Engineer: The target is a bacterial DUF5615 domain-containing protein: MNILDENVLESQRQLLMKWGVSIHQIGQDVGRKGMDDEEIIPFLLTLRQPTFFTQDSDFFKRSLCHSRYGLIHLDVDEMEAATFIRRLLRHREFDTYAKRMGVVIRASHMGLSVWRLHVEQEEHFAWKD

The starting minibinder has 63 residues: QKRVYSEEEIEELEKSFEEFEKWLAKRGYKYQIYEDFESENEMLEHMEEVAKNIESFKELLEQ

Predicted starting complex, target first:
Amino acid sequence: MNILDENVLESQRQLLMKWGVSIHQIGQDVGRKGMDDEEIIPFLLTLRQPTFFTQDSDFFKRSLCHSRYGLIHLDVDEMEAATFIRRLLRHREFDTYAKRMGVVIRASHMGLSVWRLHVEQEEHFAWKD
Amino acid sequence: QKRVYSEEEIEELEKSFEEFEKWLAKRGYKYQIYEDFESENEMLEHMEEVAKNIESFKELLEQ
Repeated sequence: MNILDENVLESQRQLLMKWGVSIHQIGQDVGRKGMDDEEIIPFLLTLRQPTFFTQDSDFFKRSLCHSRYGLIHLDVDEMEAATFIRRLLRHREFDTYAKRMGVVIRASHMGLSVWRLHVEQEEHFAWKD
Repeated sequence: QKRVYSEEEIEELEKSFEEFEKWLAKRGYKYQIYEDFESENEMLEHMEEVAKNIESFKELLEQ
């Protein structure tokens, strides 16, 4: 499941839907309004292969890696969120739900910084491959 | 690694999940898990994992 944080702009959600990306949003069609970080993580554990997209940098922590979800910090402008979500979903390393399980990613204009479960080294990927 | 579920086990998992979904709904959660399981066994494995941890999830979600 592709899950948007509650504060991802509606314009960005609409772009993703227009592009045919399967998405759900916290507080709109999944979860509840006003969920904090301490509620979001356990809620993700109840979902099937969730990829959680947020602009909150608190989600980019190696300690949050878990086999049952992927966390994607979009370190870009709020009007660019949909574009970078689509770029990530098209990236060869992360283009399936299964490939995103156990990762914590920071996505920016510079590329991807990645923590993986049981891996001590932060990995880096360019956008083009 | 795939385990076989009896009819009784399936019924118990369905009941546990229905109760958890009702518990969530009472607290304002929207919850749906019907996204793209490749098989019934994959769905049952997911349900079993969630069901094993329902009380822990309730504690964490009730803060």

How does it sit on the target?

Analyst: Every structure and outcome here is computed, and none is measured. The binder uses two helices and the loop between them. In that loop, Y29 lies against target G31, R32, M35 and F43 and hydrogen-bonds to E39. Binder K30 pairs backbones with target G31, while binder Y31 covers target F43, T46 and L47. From the second helix, E42 forms a salt bridge with target R48, and V50, F57, L60 and L61 line the target helix that carries P42 and T46.

Engineer: The first round mutates binder H46→F. Is that a gain or a loss for binding, in your view?

Analyst: A predicted gain. The histidine rests against target L47 and R48 and hydrogen-bonds to R68 and the T46 backbone. Phenylalanine gives up those bonds but keeps the packing, and binder D36 gains a salt bridge with target R48. A nonpolar ring may better suit the leucine and the arginine's hydrocarbon stem. This design becomes the parent.

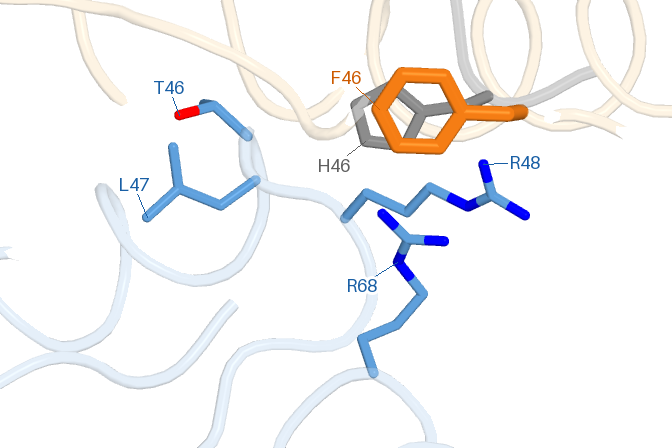
H46→F beside target T46, L47, R48 and R68, with the old side chain gray, the new one orange and target residues blue. Here and below, any dashes link polar atoms that lie close in one sampled model; the text goes by what most predictions agree on, which may be fewer bonds.

Engineer: Is I33→T with F57→L worth synthesizing if my goal is tighter binding?

Analyst: No, it is predicted to bind worse, so the parent stays. In the loop, T33 reaches target L47, where isoleucine has no steady contact. In the second helix, L57 keeps target P42 but trades F43 for L45, and binder D36 loses its salt bridge. Giving up an aromatic pairing could be costly, but neither mutation is tested alone.

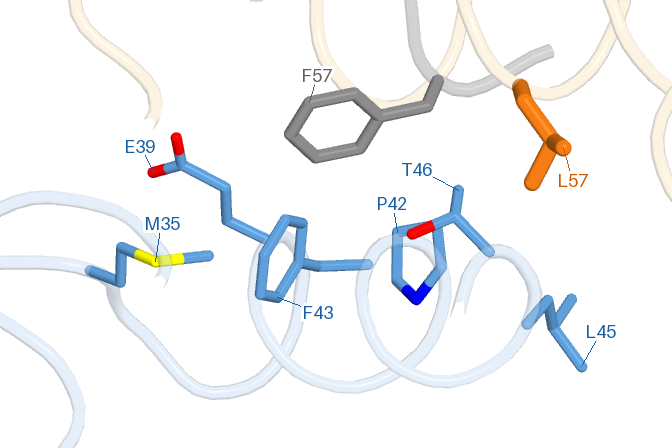
F57→L with target M35, E39, P42, F43, L45 and T46.

Engineer: Is binding lower or higher after E35→I?

Analyst: Much lower, as modelled. The binder's loop glutamate has no lasting contact with the target, yet the variant cannot be placed reliably. The contacts don't explain this, though a branched, nonpolar residue might disturb the loop's shape.

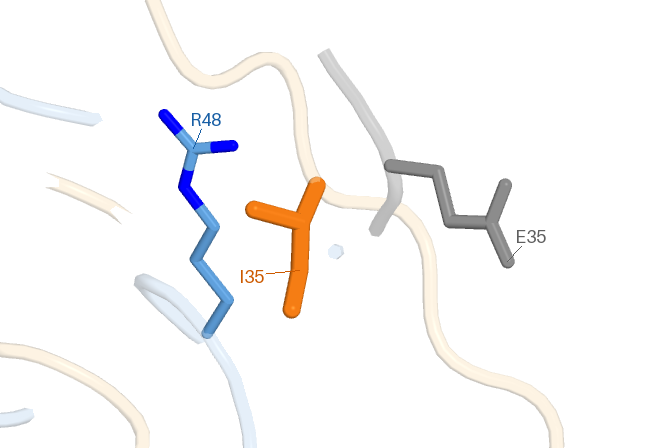
E35→I laid onto the parent's pose, near target R48.

Engineer: Does N53→F render the binder less effective?

Analyst: Yes, far less effective in the prediction. Binder N53, in the second helix, touches target L45 and hydrogen-bonds to its backbone. With phenylalanine, no trustworthy binding arrangement emerges. The ring cannot make that bond and may be too bulky for the space.

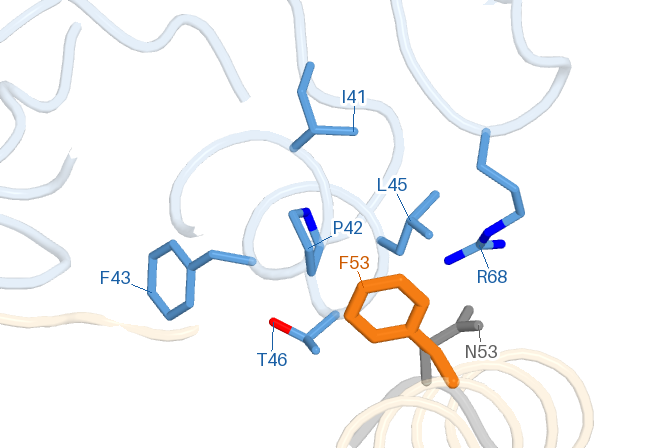
N53→F laid onto the parent's pose, with target I41, P42, F43, L45, T46 and R68.

Engineer: How would you describe the impact of N53→W with F57→I?

Analyst: Strongly negative, by prediction. The parent meets target L45 through N53, and target P42 and F43 through F57, whereas the variant's placement is uncertain. Crowding by tryptophan would fit the previous round, but losing the ring at binder position 57 could also contribute.

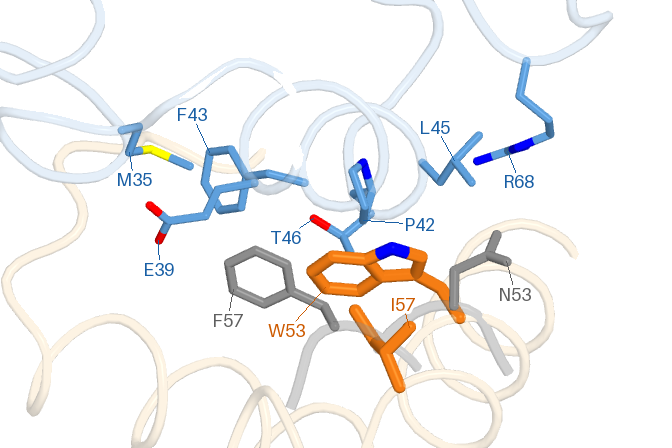
N53→W and F57→I laid onto the parent's pose, with target M35, E39, P42, F43, L45, T46 and R68.

Engineer: Would you call N53→H a gain or a loss?

Analyst: Seemingly neither; predicted binding is a wash, and the parent stays. Histidine still touches target L45, though without the backbone hydrogen bond, and binder D36 loses its bridge to target R48. So that hydrogen bond looks dispensable, and modest size or polarity may be what position 53 needs.

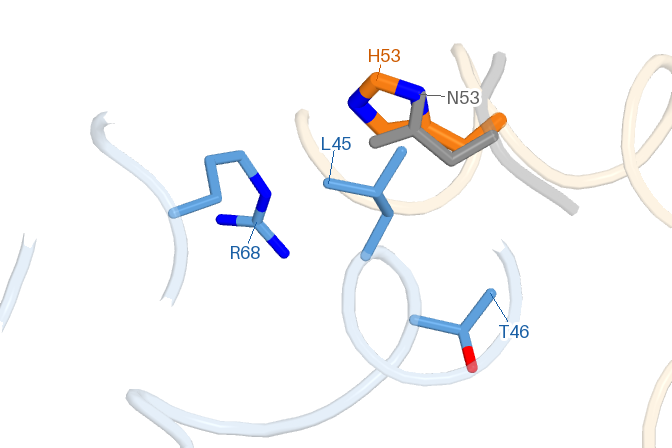
N53→H with target L45, T46 and R68.

Engineer: Is E49→L worth making for tighter binding?

Analyst: No, it is expected to bind far worse. In the parent, this second-helix glutamate lies against target R68 and forms a salt bridge with it. The leucine variant has no dependable pose, plausibly because the arginine loses its charged partner.

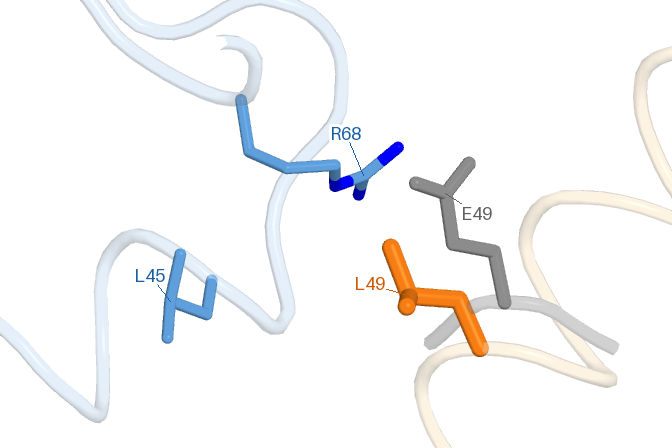
E49→L laid onto the parent's pose, with target L45 and R68.

Engineer: Does binding come out lower or higher after Y29→T?

Analyst: Far lower, as computed. The parent's loop tyrosine spans target G31, R32 and M35 and hydrogen-bonds to R32 and E39. Threonine leaves the complex poorly defined. It also has a hydroxyl, but probably lacks the reach and surface to cover that patch.

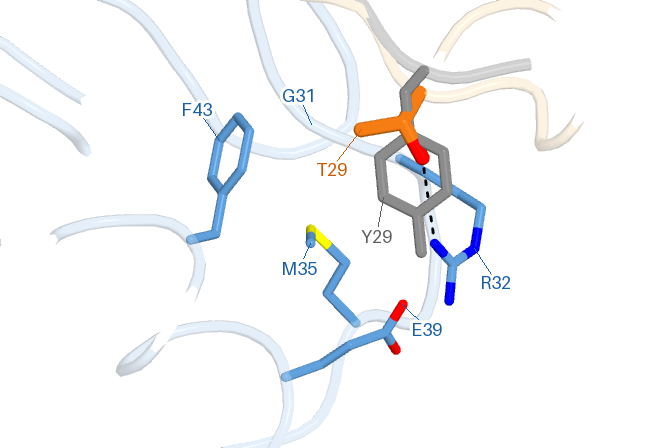
Y29→T with target G31, R32, M35, E39 and F43.

Engineer: Do E14→Y and Q32→P together make the binder less effective?

Analyst: No, they are predicted to make it more effective, and both join H46→F in the parent. Position 14, in the first helix, has no steady target contact before or after. In the loop, Q32 hydrogen-bonds to target H24, whereas proline nestles against target H24 and V30. The backbones of binder E35 and D36 gain hydrogen bonds to target R48, although the D36 salt bridge goes, as does the bond from binder Y29 to target E39. Proline may stiffen the loop helpfully, but the credit belongs to the pair.

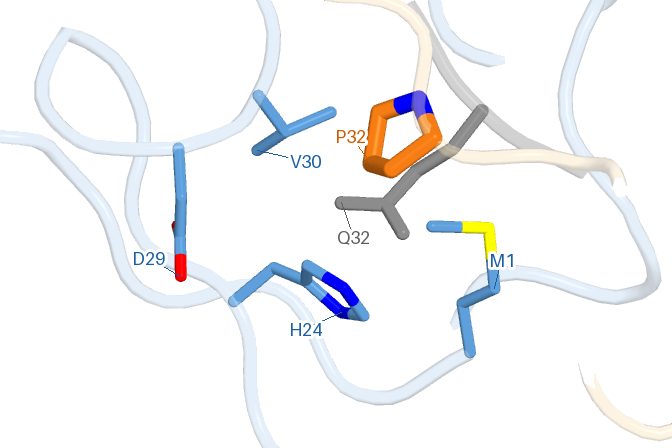
Q32→P with target M1, H24, D29 and V30.

Engineer: What impact does Y29→Q have on binding?

Analyst: A very negative one, the prediction says. The tyrosine in this parent covers target G31, R32, M35 and F43, and with glutamine the binder finds no convincing placement. Glutamine is longer than threonine and can also hydrogen-bond, which suggests the aromatic ring is what both are missing.

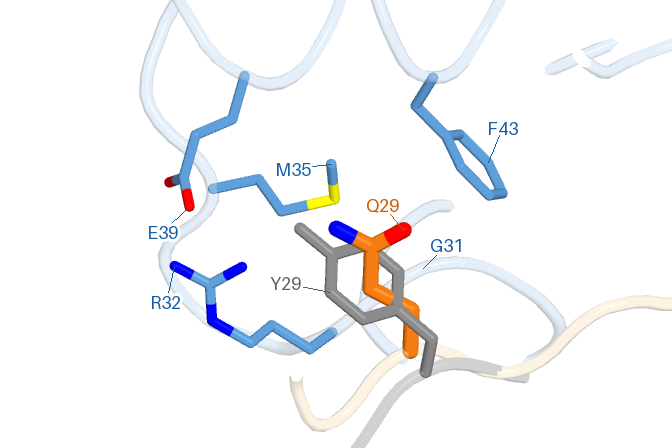
Y29→Q with target G31, R32, M35, E39 and F43.

Engineer: Is R27→Q a gain or a loss, as you see it?

Analyst: Neither, as modelled, so it isn't carried forward. Arginine and glutamine alike only graze target R32 from the first helix. Binder Y29 regains its bond to target E39, and binder P32 moves from target H24 and V30 to M1 and L47, with no evident net benefit.

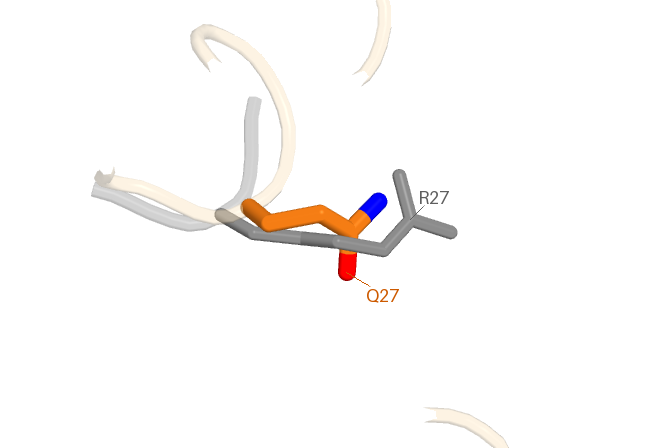
R27→Q, with no target residue close enough to be drawn.

Engineer: Would E7→K be worth synthesizing for tighter binding?

Analyst: Yes, likely worth it: predicted binding is far better, and this becomes the parent. Neither residue makes steady contact with the target from this spot in the first helix. Elsewhere, binder Y29 recovers its bond to target E39, and binder P32 and Y34 meet target M1, while some other contacts lapse. These shifts don't clearly explain so large an effect. Making a very acidic binder less negative might help, but that is conjecture.

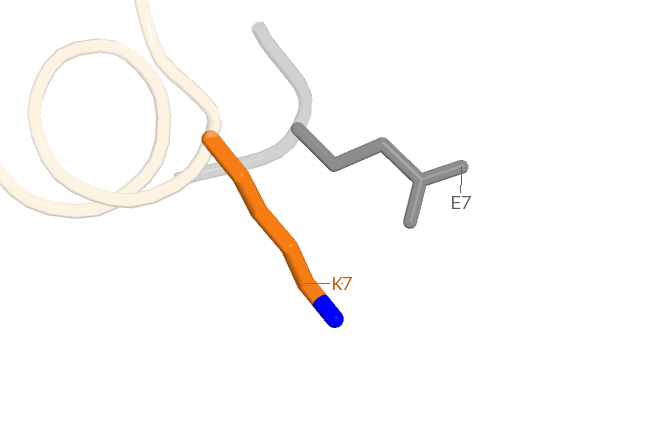
E7→K, with no target residue near enough to be drawn.

Engineer: Is binding lower or higher with K30→I and E42→D?

Analyst: Lower, by prediction. In the loop, isoleucine keeps the contacts with target D29 and V30 and the backbone pairing with G31, but loses lysine's hydrogen bond to the target's Q28 backbone. The shorter aspartate only brushes target R48, where glutamate forms a salt bridge. The pose shifts, and binder Y29 loses its hydrogen bonds. Either mutation could be responsible.

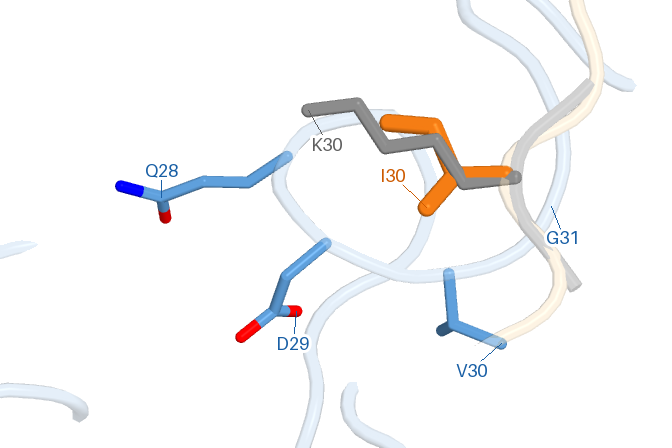
K30→I with target Q28, D29, V30 and G31.

Engineer: Does K30→I with F57→L leave the binder less effective?

Analyst: Yes, it is expected to be less effective. I30 again lacks the bond to target Q28, and L57 exchanges target F43 for L45 and T46. Binder Y29 gains contact with target F43 but loses its bonds to R32 and E39. The added packing apparently doesn't make up for the losses.

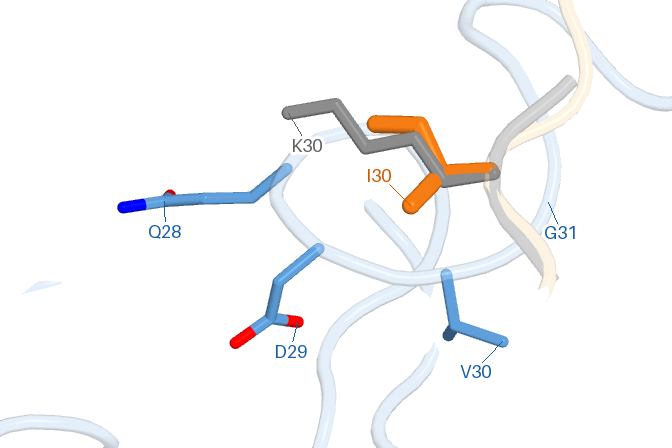
K30→I beside target Q28, D29, V30 and G31.

Engineer: How would you describe the impact of K30→I with S56→A?

Analyst: Strongly negative, as computed. I30 loses the same bond, while position 56, in the second helix, has no steady target contact as serine or alanine. Binder Y34 comes away from target M1 and R48, and binder Y29 loses its bond to target R32. K30→I is a common suspect, though it is never isolated, and the contacts don't settle why this drop is larger.

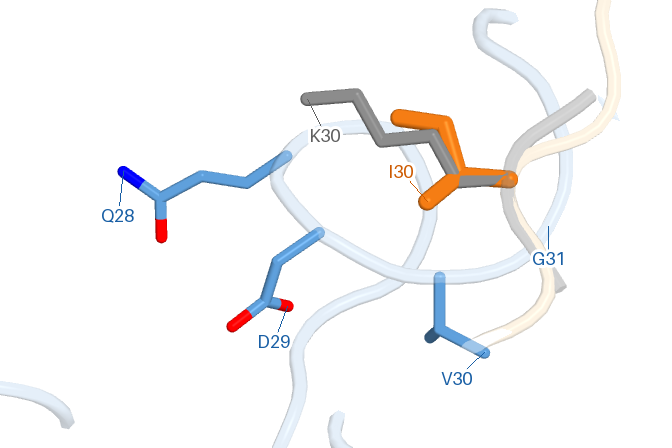
K30→I near target Q28, D29, V30 and G31.

Engineer: Is R27→Y with F57→L a gain or a loss?

Analyst: A large predicted loss, so the parent stays. Tyrosine, like arginine, hardly reaches target R32. L57 keeps target P42 and F43 this time, but binder I54 parts from target T46, and binder L60 from target P42. Losing F43 therefore can't explain every leucine result. The smaller side chain may seat the helix less well, or Y27 may be at fault.

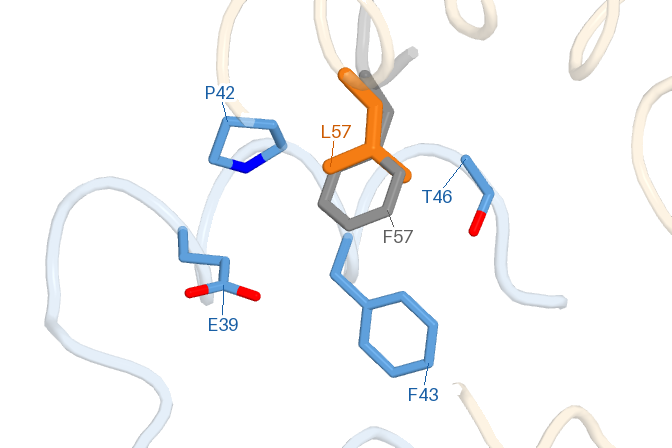
F57→L with target E39, P42, F43 and T46.

Engineer: Which design comes out best overall?

Analyst: The one carrying E7→K, E14→Y, Q32→P and H46→F, which has a confidently modelled interface and is predicted to bind far better than the start: QKRVYSKEEIEELYKSFEEFEKWLAKRGYKYPIYEDFESENEMLEFMEEVAKNIESFKELLEQ

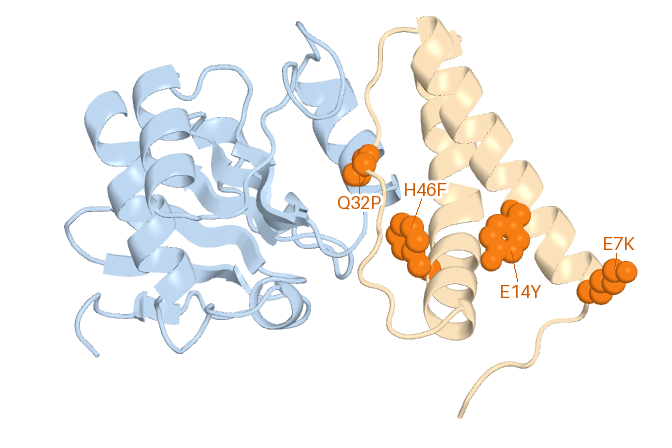
The whole final complex, with the target pale blue, the binder pale orange and side chains that differ from the start as orange spheres.

Engineer: So what does this target want from a binder?

Analyst: The predictions favor aromatic rings at the binder's packing sites: Y29 over target G31, R32 and M35, F46 against target L47 and R48, and probably F57 on target P42 and F43. They favor acidic partners for the target's arginines, with binder E49 at R68 and, less directly supported, binder D36 and E42 at R48. Binder position 53 suits a modest polar residue, asparagine or histidine. K7 is favored away from the interface, as is the pairing of Y14 with P32.

They argue against smaller polar residues at binder position 29, bulky aromatics at 53, and aliphatic replacements for E49 or E35, even though E35 makes no steady side-chain contact. Keeping K30 and F57 also looks prudent, although that evidence comes only from paired mutations.